Scientist: The target is an archaeal FAD synthase. Its site is a patch of helices and loops, with hydrophobic side chains among charged ones, and our starting design is a 63-residue minibinder.

The target sequence is MRKVMVFGTFDILHAGHLKFLEEAKKLGGKDAKLIAVIARDSTVQKVRGRPPIFSEEDRRKLIEGLKPVDEAILGYEGGDMLKIVEEKKPDVIVLGYDQRKDMDQFIDELRSRGINAEVYRLPKYGELNSSSIIVKKIVEMANKWGISGRELERRERSGR

The starting binder is MKYLDFNDPEYSNEELISQAFYTLLFIDPNDPEMIKKRKKAVKFLKKRGYLKPNLEKILKSLQ

Computed backbone of the complex, before any changes:
């Protein structure tokens, strides 16, 4: 049984996230176990300059509820990807299209720490795979559904 | 044709999947009308095999 590890924020879920998780698990073979590492709120704020919409624990729980995901765990504060790789010892690491752009450097880092995991990169899946596209669709759906009250309440109270 | 009409030809399957996730994430569980919409979104995603059986428990914990 091979362990596959993926990393992401997974803030506002969409079809592209689901496809990515499904395809990543297939790279581990028939009986693969997929471990999803959820970025901490503090890590996202440092990288993007703003917090995610959903808390790290909410994002973890929802990802763990998706069919392809066998385990969802929180990453380390500061975003130390290699530390969690050393602890979980995955056989396969699958990167998204925009993660670790210098793949040779990433592999060199892994090998220098004695990590022999196979590394793959998957393409960008679907048209709904960026915050701006998702926000546009949310506005379209809100006009049909009338959800503005929830968003205003969330903005005023915070706490996710 | 209404919100969460999963036969709406205006939306692709990817758009409907993402709309279903949005419904799960942003619905106020204390609003009776929104509870009905959440149930439709869960049913849509479950029918396609995307969700584990214990999703309802997970969704309650998001509050």
């Amino acid at each position: 049984m091979r362990k596959v590890m993926v990393f992401g924020t997974f803030d506002i879920l969409h079809a592209g996230h689901l496809k990515f998780l499904e395809e990543a698990k297939k790279l581990g073979g028939k009986d693969a176990k997929l471990i999803a590492v959820i970025a901490r709120d503090s890590t996202v704020q440092k990288v993007r300059g703003r917090p995610p919409i959903f808390s790290e624990e909410d994002r973890r729980k929802l990802i763990e509820g998706l069919k392809p995901v066998d385990e969802a765990i929180l990453g380390y504060e500061g975003g130390d990807m290699l530390k969690i790789v050393e602890e979980k010892k995955p056989d396969v690491i699958v990167l998204g299209y925009d993660q670790r752009k210098d793949m040779d450097q990433f592999i060199d880092e892994l090998r220098s720490r004695g990590i022999n995991a196979e590394v793959y990169r998957l393409p960008k899946y679907g048209e709904l795979n960026s915050s701006s596209i998702i926000v546009k669709k949310i506005v379209e759906m809100a006009n049909k559904w009338g959800i503005s009250g929830r968003e205003l309440e969330r903005r005023e109270r915070s706490g996710r | 044709m209404k919100y969460l009409d999963f036969n709406d030809p205006e939306y692709s399957n990817e758009e409907l999947i993402s709309q279903a996730f949005y419904t799960l994430l942003f619905i106020d569980p204390n609003d009776p009308e929104m509870i009905k919409k959440r149930k439709k979104a869960v049913k849509f995603l479950k029918k396609r095999g995307y969700l584990k059986p214990n999703l309802e428990k997970i969704l309650k914990s998001l509050q």

Colleague: Each complex we discuss is a computed model, so structures and binding outcomes alike are predicted, not measured.

Scientist: What does S18A do in the binder's first helix?

Colleague: It is expected to leave affinity about the same. Ser18 touches target His14 and hydrogen-bonds to the backbone of target Ala15. The mutant's placement is uncertain, so contacts cannot explain the tolerance. The starting design remains the current lead.

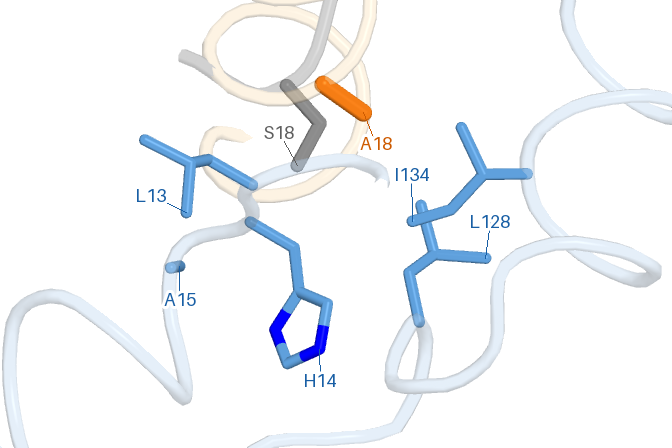
S18A, with the old side chain gray, the new one orange, and target residues including His14 and Ala15 blue. Each close-up shows one of several predicted models, with close polar atoms joined by dashes; the text goes by what most predictions agree on, which may be fewer bonds.

Scientist: And the loop edits Y50F/K52N?

Colleague: Together they are expected to reduce affinity. Tyr50 meets target Leu18 and Lys67, while Lys52 hydrogen-bonds to the target backbone at Glu64, Gly65 and Val69. Asparagine may lack the reach, but the mutant has no reliable pose, and either edit could be responsible.

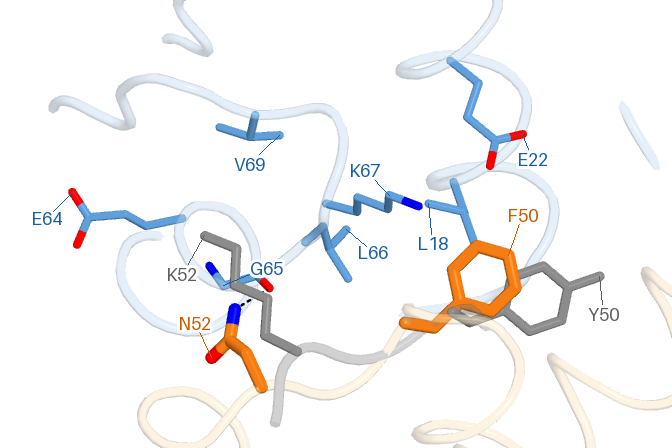
Y50F/K52N beside target Leu18, Glu64, Gly65, Lys67 and Val69.

Scientist: What about K37H, in the second helix?

Colleague: Predicted affinity holds steady, so the current lead stays. Neither lysine nor histidine keeps a consistent contact with the target here, which may explain the indifference.

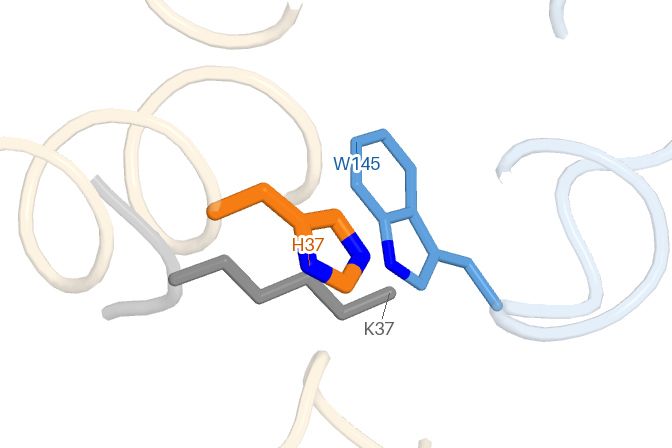
K37H with target Trp145.

Scientist: How does Y3F/K52L fare?

Colleague: Reduced affinity is expected. Binder Tyr3, in the opening loop, rests against target Met141 and Trp145. Phenylalanine keeps its ring, whereas leucine removes the hydrogen-bonding amine of Lys52. That loss is a plausible cause, though the edits are paired and the new pose is doubtful.

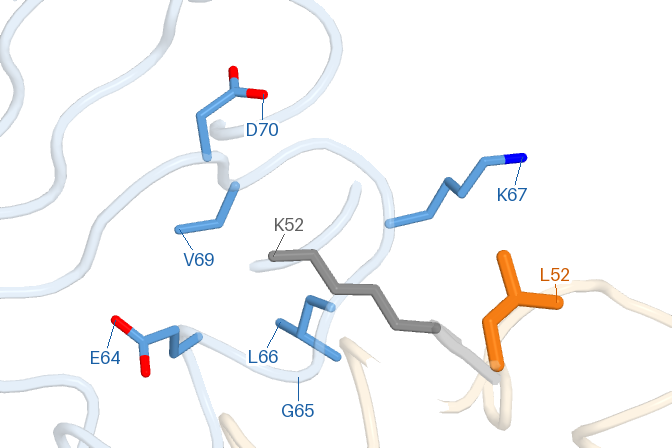
K52L overlaid on the earlier pose, near target Glu64, Gly65 and Val69.

Scientist: And I27G, just after the first helix?

Colleague: It makes no appreciable difference to expected affinity and is not kept. Neither residue engages the target steadily from this loop, so there seems little to lose.

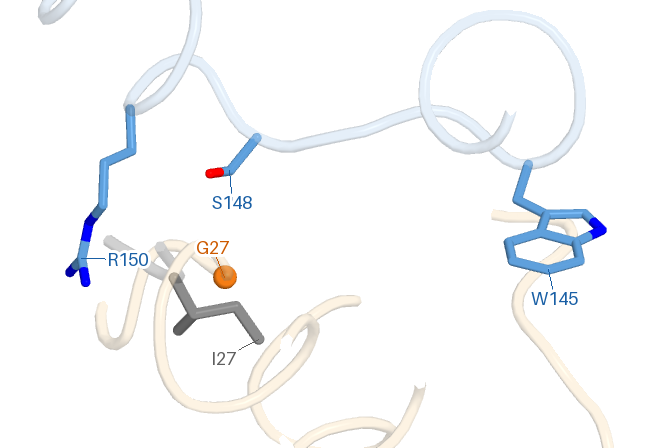
I27G with target Trp145, Ser148 and Arg150.

Scientist: What about its neighbour, F26A?

Colleague: This edit is expected to enhance affinity, and the mutant becomes the current lead. Phe26 contacts target Ile12, Ile53 and Phe54; alanine retains only Phe54. Meanwhile binder Phe21 trades target His14 for Leu62, binder Tyr22 reaches Phe54, and binder Ser18 moves its hydrogen bond to target Leu13. Removing the ring may let the first helix settle more snugly.

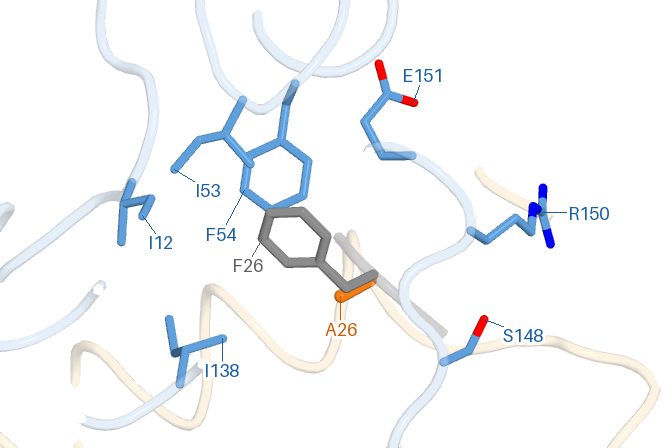
F26A beside target Ile12, Ile53 and Phe54.

Scientist: What happens with L25W/S61D?

Colleague: The pair is expected to reduce affinity sharply. Leu25, in the first helix, fits against target Phe54, Asp58 and Leu62, and Ser61, in the third, meets target Lys61. Tryptophan may be too bulky, but without a dependable pose or separate edits, the added charge cannot be excluded.

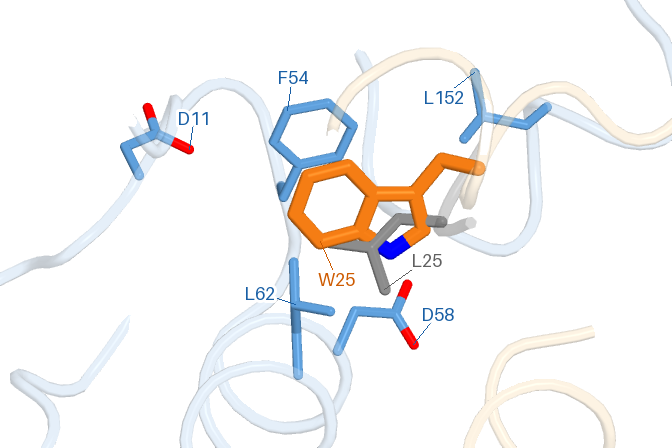
L25W among target Phe54, Asp58 and Leu62.

Scientist: And Q19F, in the first helix?

Colleague: Greatly enhanced affinity is expected, so it joins F26A in the current lead. Glutamine touches only target Met141, while phenylalanine nestles among Ile138, Met141, Ala142, Trp145 and Ile147. A nonpolar ring probably suits this hydrophobic pocket better than an amide. Binder Tyr3 and Leu4 also make new contacts with Trp145, and binder Asp8 gains a salt bridge to target Lys144.

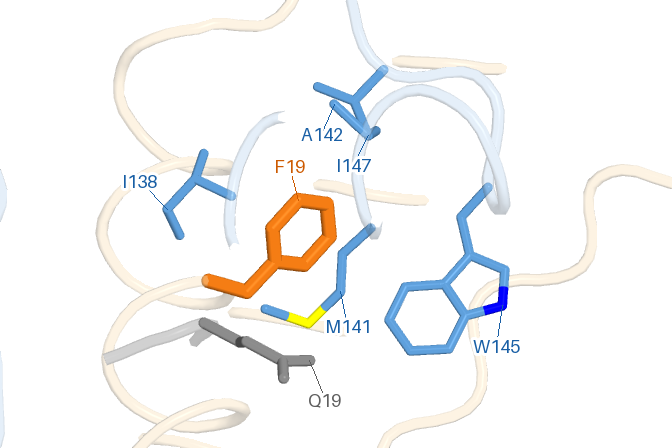
Q19F among target Ile138, Met141, Ala142, Trp145 and Ile147.

Scientist: How about Y11R/L51Q, both in loops?

Colleague: They are expected to reduce affinity greatly. Tyr11 lies against target Met141, Lys144 and Trp145, while Leu51 only grazes the target loop around Leu66. Arginine may sacrifice aromatic packing and repel Lys144, but the pose is unresolved and neither edit is tested alone.

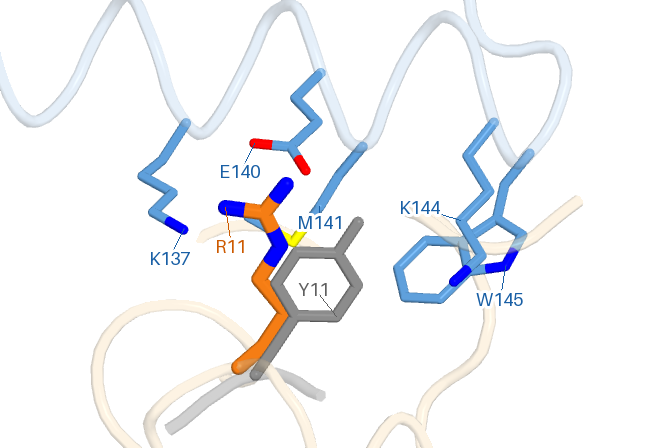
Y11R overlaid on the earlier pose, near target Met141, Lys144 and Trp145.

Scientist: What does Y22W/G49K do?

Colleague: A large reduction in affinity is predicted. In the first helix, Tyr22 contacts target Phe54, Ile138 and Leu152 and hydrogen-bonds to the Ser148 backbone. Tryptophan keeps Ile138 but otherwise lies toward target residues such as His14, Leu128 and Met141, and binder Tyr11 loses Met141 and Trp145. Binder loop position 49 just brushes target Lys67 either way. The larger ring may disrupt useful packing despite its new contacts, though its effect is not isolated.

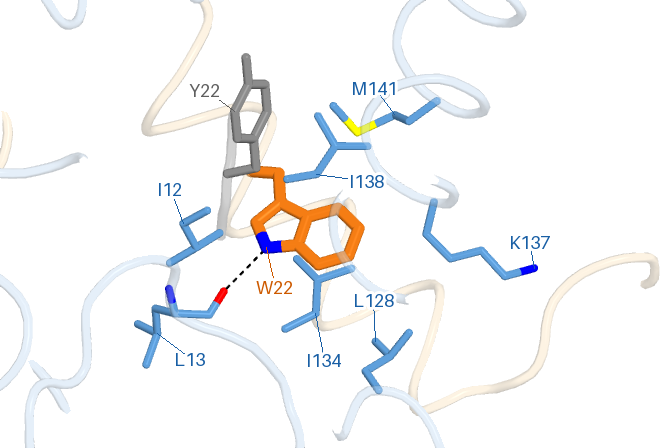
Y22W with target Leu13, Leu128, Ile138 and Met141.

Scientist: And K52M by itself?

Colleague: It is expected to reduce affinity severely, and the mutant cannot be placed with confidence. Methionine is nearly as long as lysine but cannot donate side-chain hydrogen bonds to target Glu64 and Val69. With the asparagine and leucine mutants, this suggests a need for both reach and a donor tip.

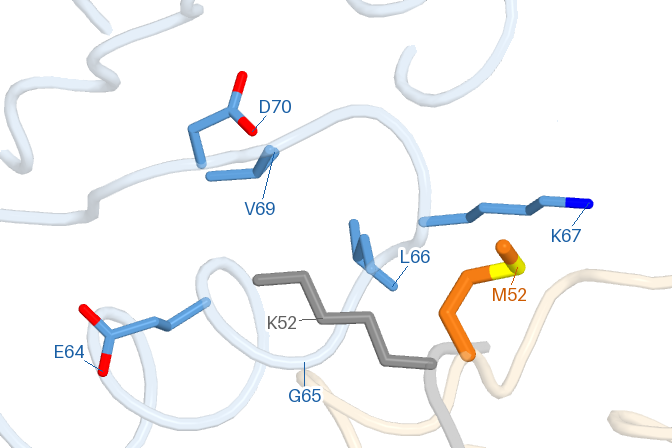
K52M overlaid on the earlier pose, near target Glu64 and Val69.

Scientist: What about I27G/L55F?

Colleague: This pair is expected to enhance affinity, and both edits enter the current lead. In the third helix, Leu55 has no lasting contact, whereas phenylalanine reaches target Leu62 and Gly65. Ile27 skims target Ile147, while glycine makes a backbone hydrogen bond to target Glu151. The added ring may extend the hydrophobic interface, but I27G was neutral only in an earlier background, so either edit could contribute.

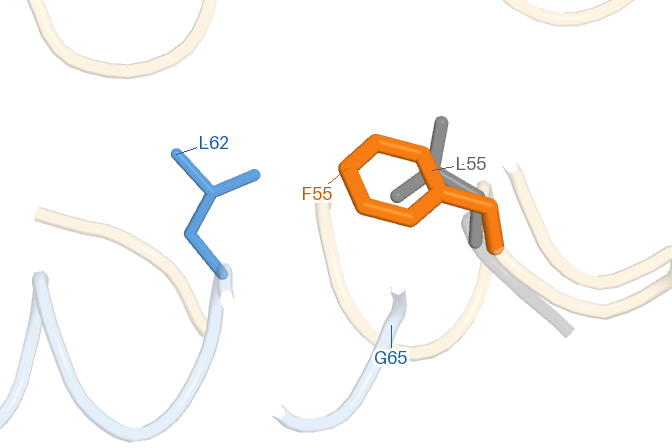
L55F beside target Leu62 and Gly65.

Scientist: How does Y3K compare?

Colleague: Expected affinity is essentially unchanged, and tyrosine stays. Both residues hydrogen-bond to target Trp145 through their backbone, so the side chain appears to matter little.

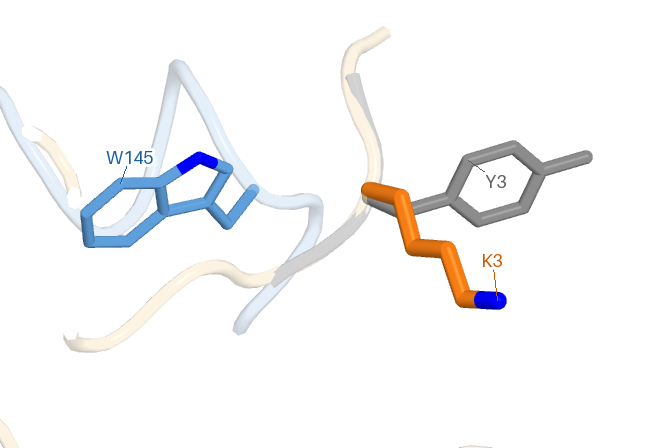
Y3K beside target Trp145.

Scientist: And L25P?

Colleague: Proline is expected to reduce affinity drastically. No trustworthy pose emerges, but it probably distorts the first helix and gives up leucine's fit against target Phe54, Asp58 and Leu62.

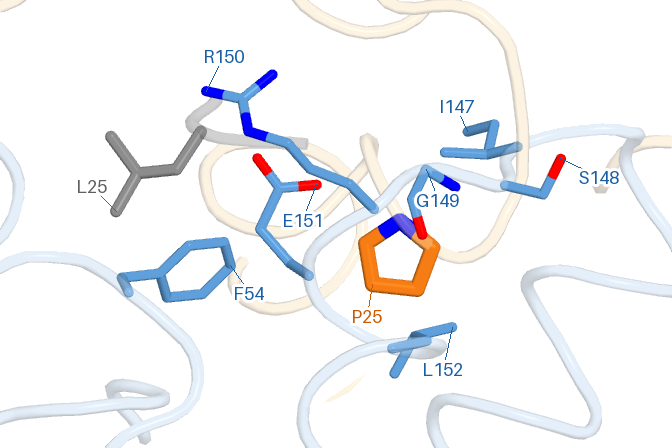
L25P overlaid on the earlier pose, near target Phe54 and Leu152.

Scientist: What does S18A do in the current lead?

Colleague: Again, predicted affinity is about level, so serine is retained. Alanine keeps the contact with target His14 and drops the hydrogen bond to the Leu13 backbone, suggesting that bond adds little.

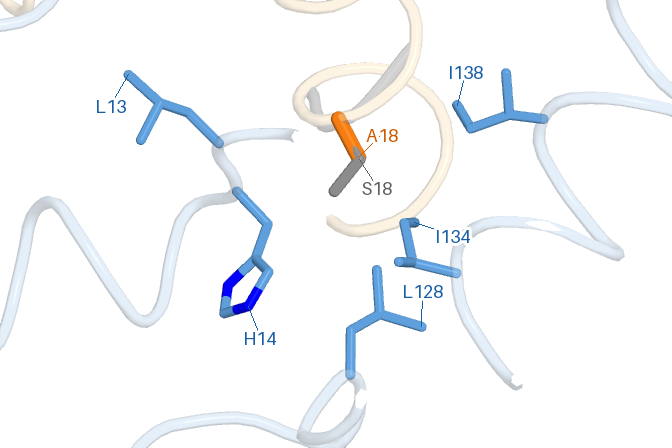
S18A with target Leu13, His14 and Leu128.

Scientist: And K37M?

Colleague: No real change in affinity is expected, and the edit is left out. Lys37 now hydrogen-bonds to the backbone of target Trp145 and Gly146 and leans on Ile147. Methionine keeps only the Ile147 contact. Perhaps those bonds are worth little more than bonds to water.

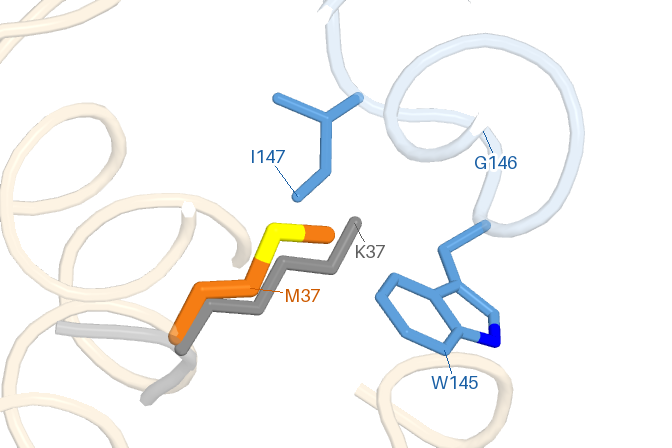
K37M beside target Trp145, Gly146 and Ile147.

Scientist: What about L24W, in the first helix?

Colleague: Much reduced affinity is expected. Leu24 scarcely reaches target Leu62; tryptophan meets target Phe54, and the binder shifts. Binder Tyr3 and Leu4 lose target Trp145, and binder Asp8 loses its salt bridge to Lys144. The bulk seems to pry the opening loop away.

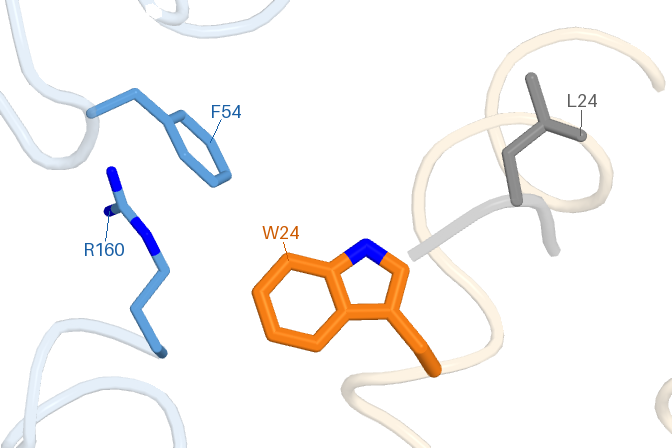
L24W, with the old binder overlaid on the new pose, near target Phe54 and Arg160.

Scientist: And K52R?

Colleague: Arginine is expected to preserve affinity, so the current lead stands. It keeps the hydrogen bonds to target Gly65 and Val69, loses the one to Glu64, and adds a salt bridge to Asp70. That fits a preference for a long, positively charged donor.

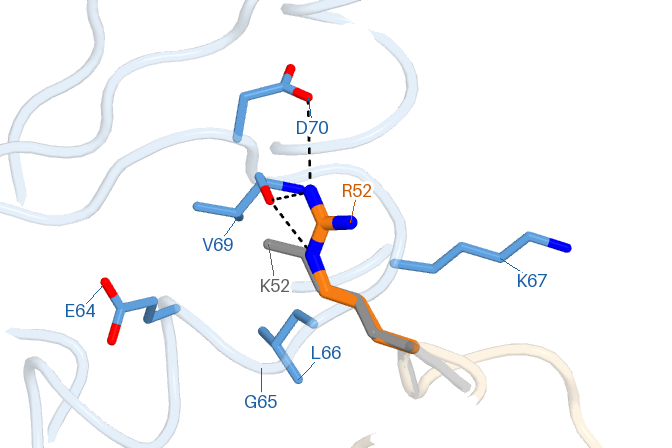
K52R with target Glu64, Gly65, Val69 and Asp70.

Scientist: Which design ranks best overall?

Colleague: The mutant carrying Q19F/F26A/I27G/L55F, a combination expected to enhance affinity greatly over the start, with a confidently modelled interface.

Its sequence is MKYLDFNDPEYSNEELISFAFYTLLAGDPNDPEMIKKRKKAVKFLKKRGYLKPNFEKILKSLQ

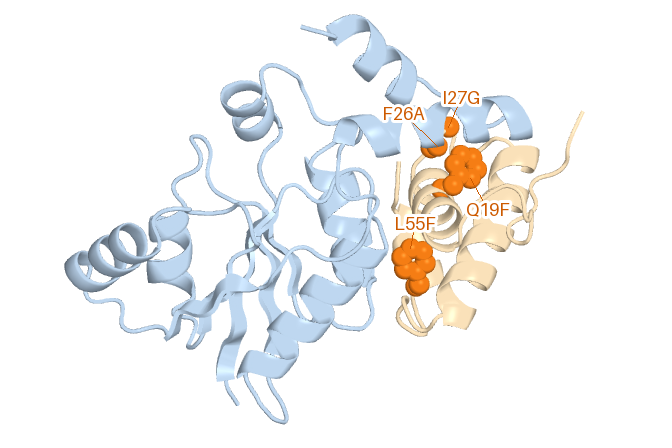
The final complex, with the target pale blue, the binder pale orange, and side chains that differ from the start as orange spheres.

Scientist: So what does this target want from a binder?

Colleague: The predictions favor a hydrophobic face on the binder's first helix: Phe19 in the target pocket lined by Ile138, Met141 and Trp145, with Phe21, Tyr22 and Leu25 covering target Phe54 and Leu62. They favor a small residue at binder position 26, and Gly27 together with Phe55. On one flank, binder Tyr11 and Asp8 engage target Trp145 and Lys144. On the other, binder position 52 does best with lysine or arginine, which can hydrogen-bond to the target backbone.

Binder positions 3, 18 and 37 tolerate the single edits tried. The models argue against a nonpolar residue at 52, proline at 25 and tryptophan at 24. Less certainly, because those edits come in pairs, they also disfavor arginine at 11 and tryptophan at 22 or 25. Bulk appears useful where a hydrophobic surface has room for it, and costly where it displaces existing contacts.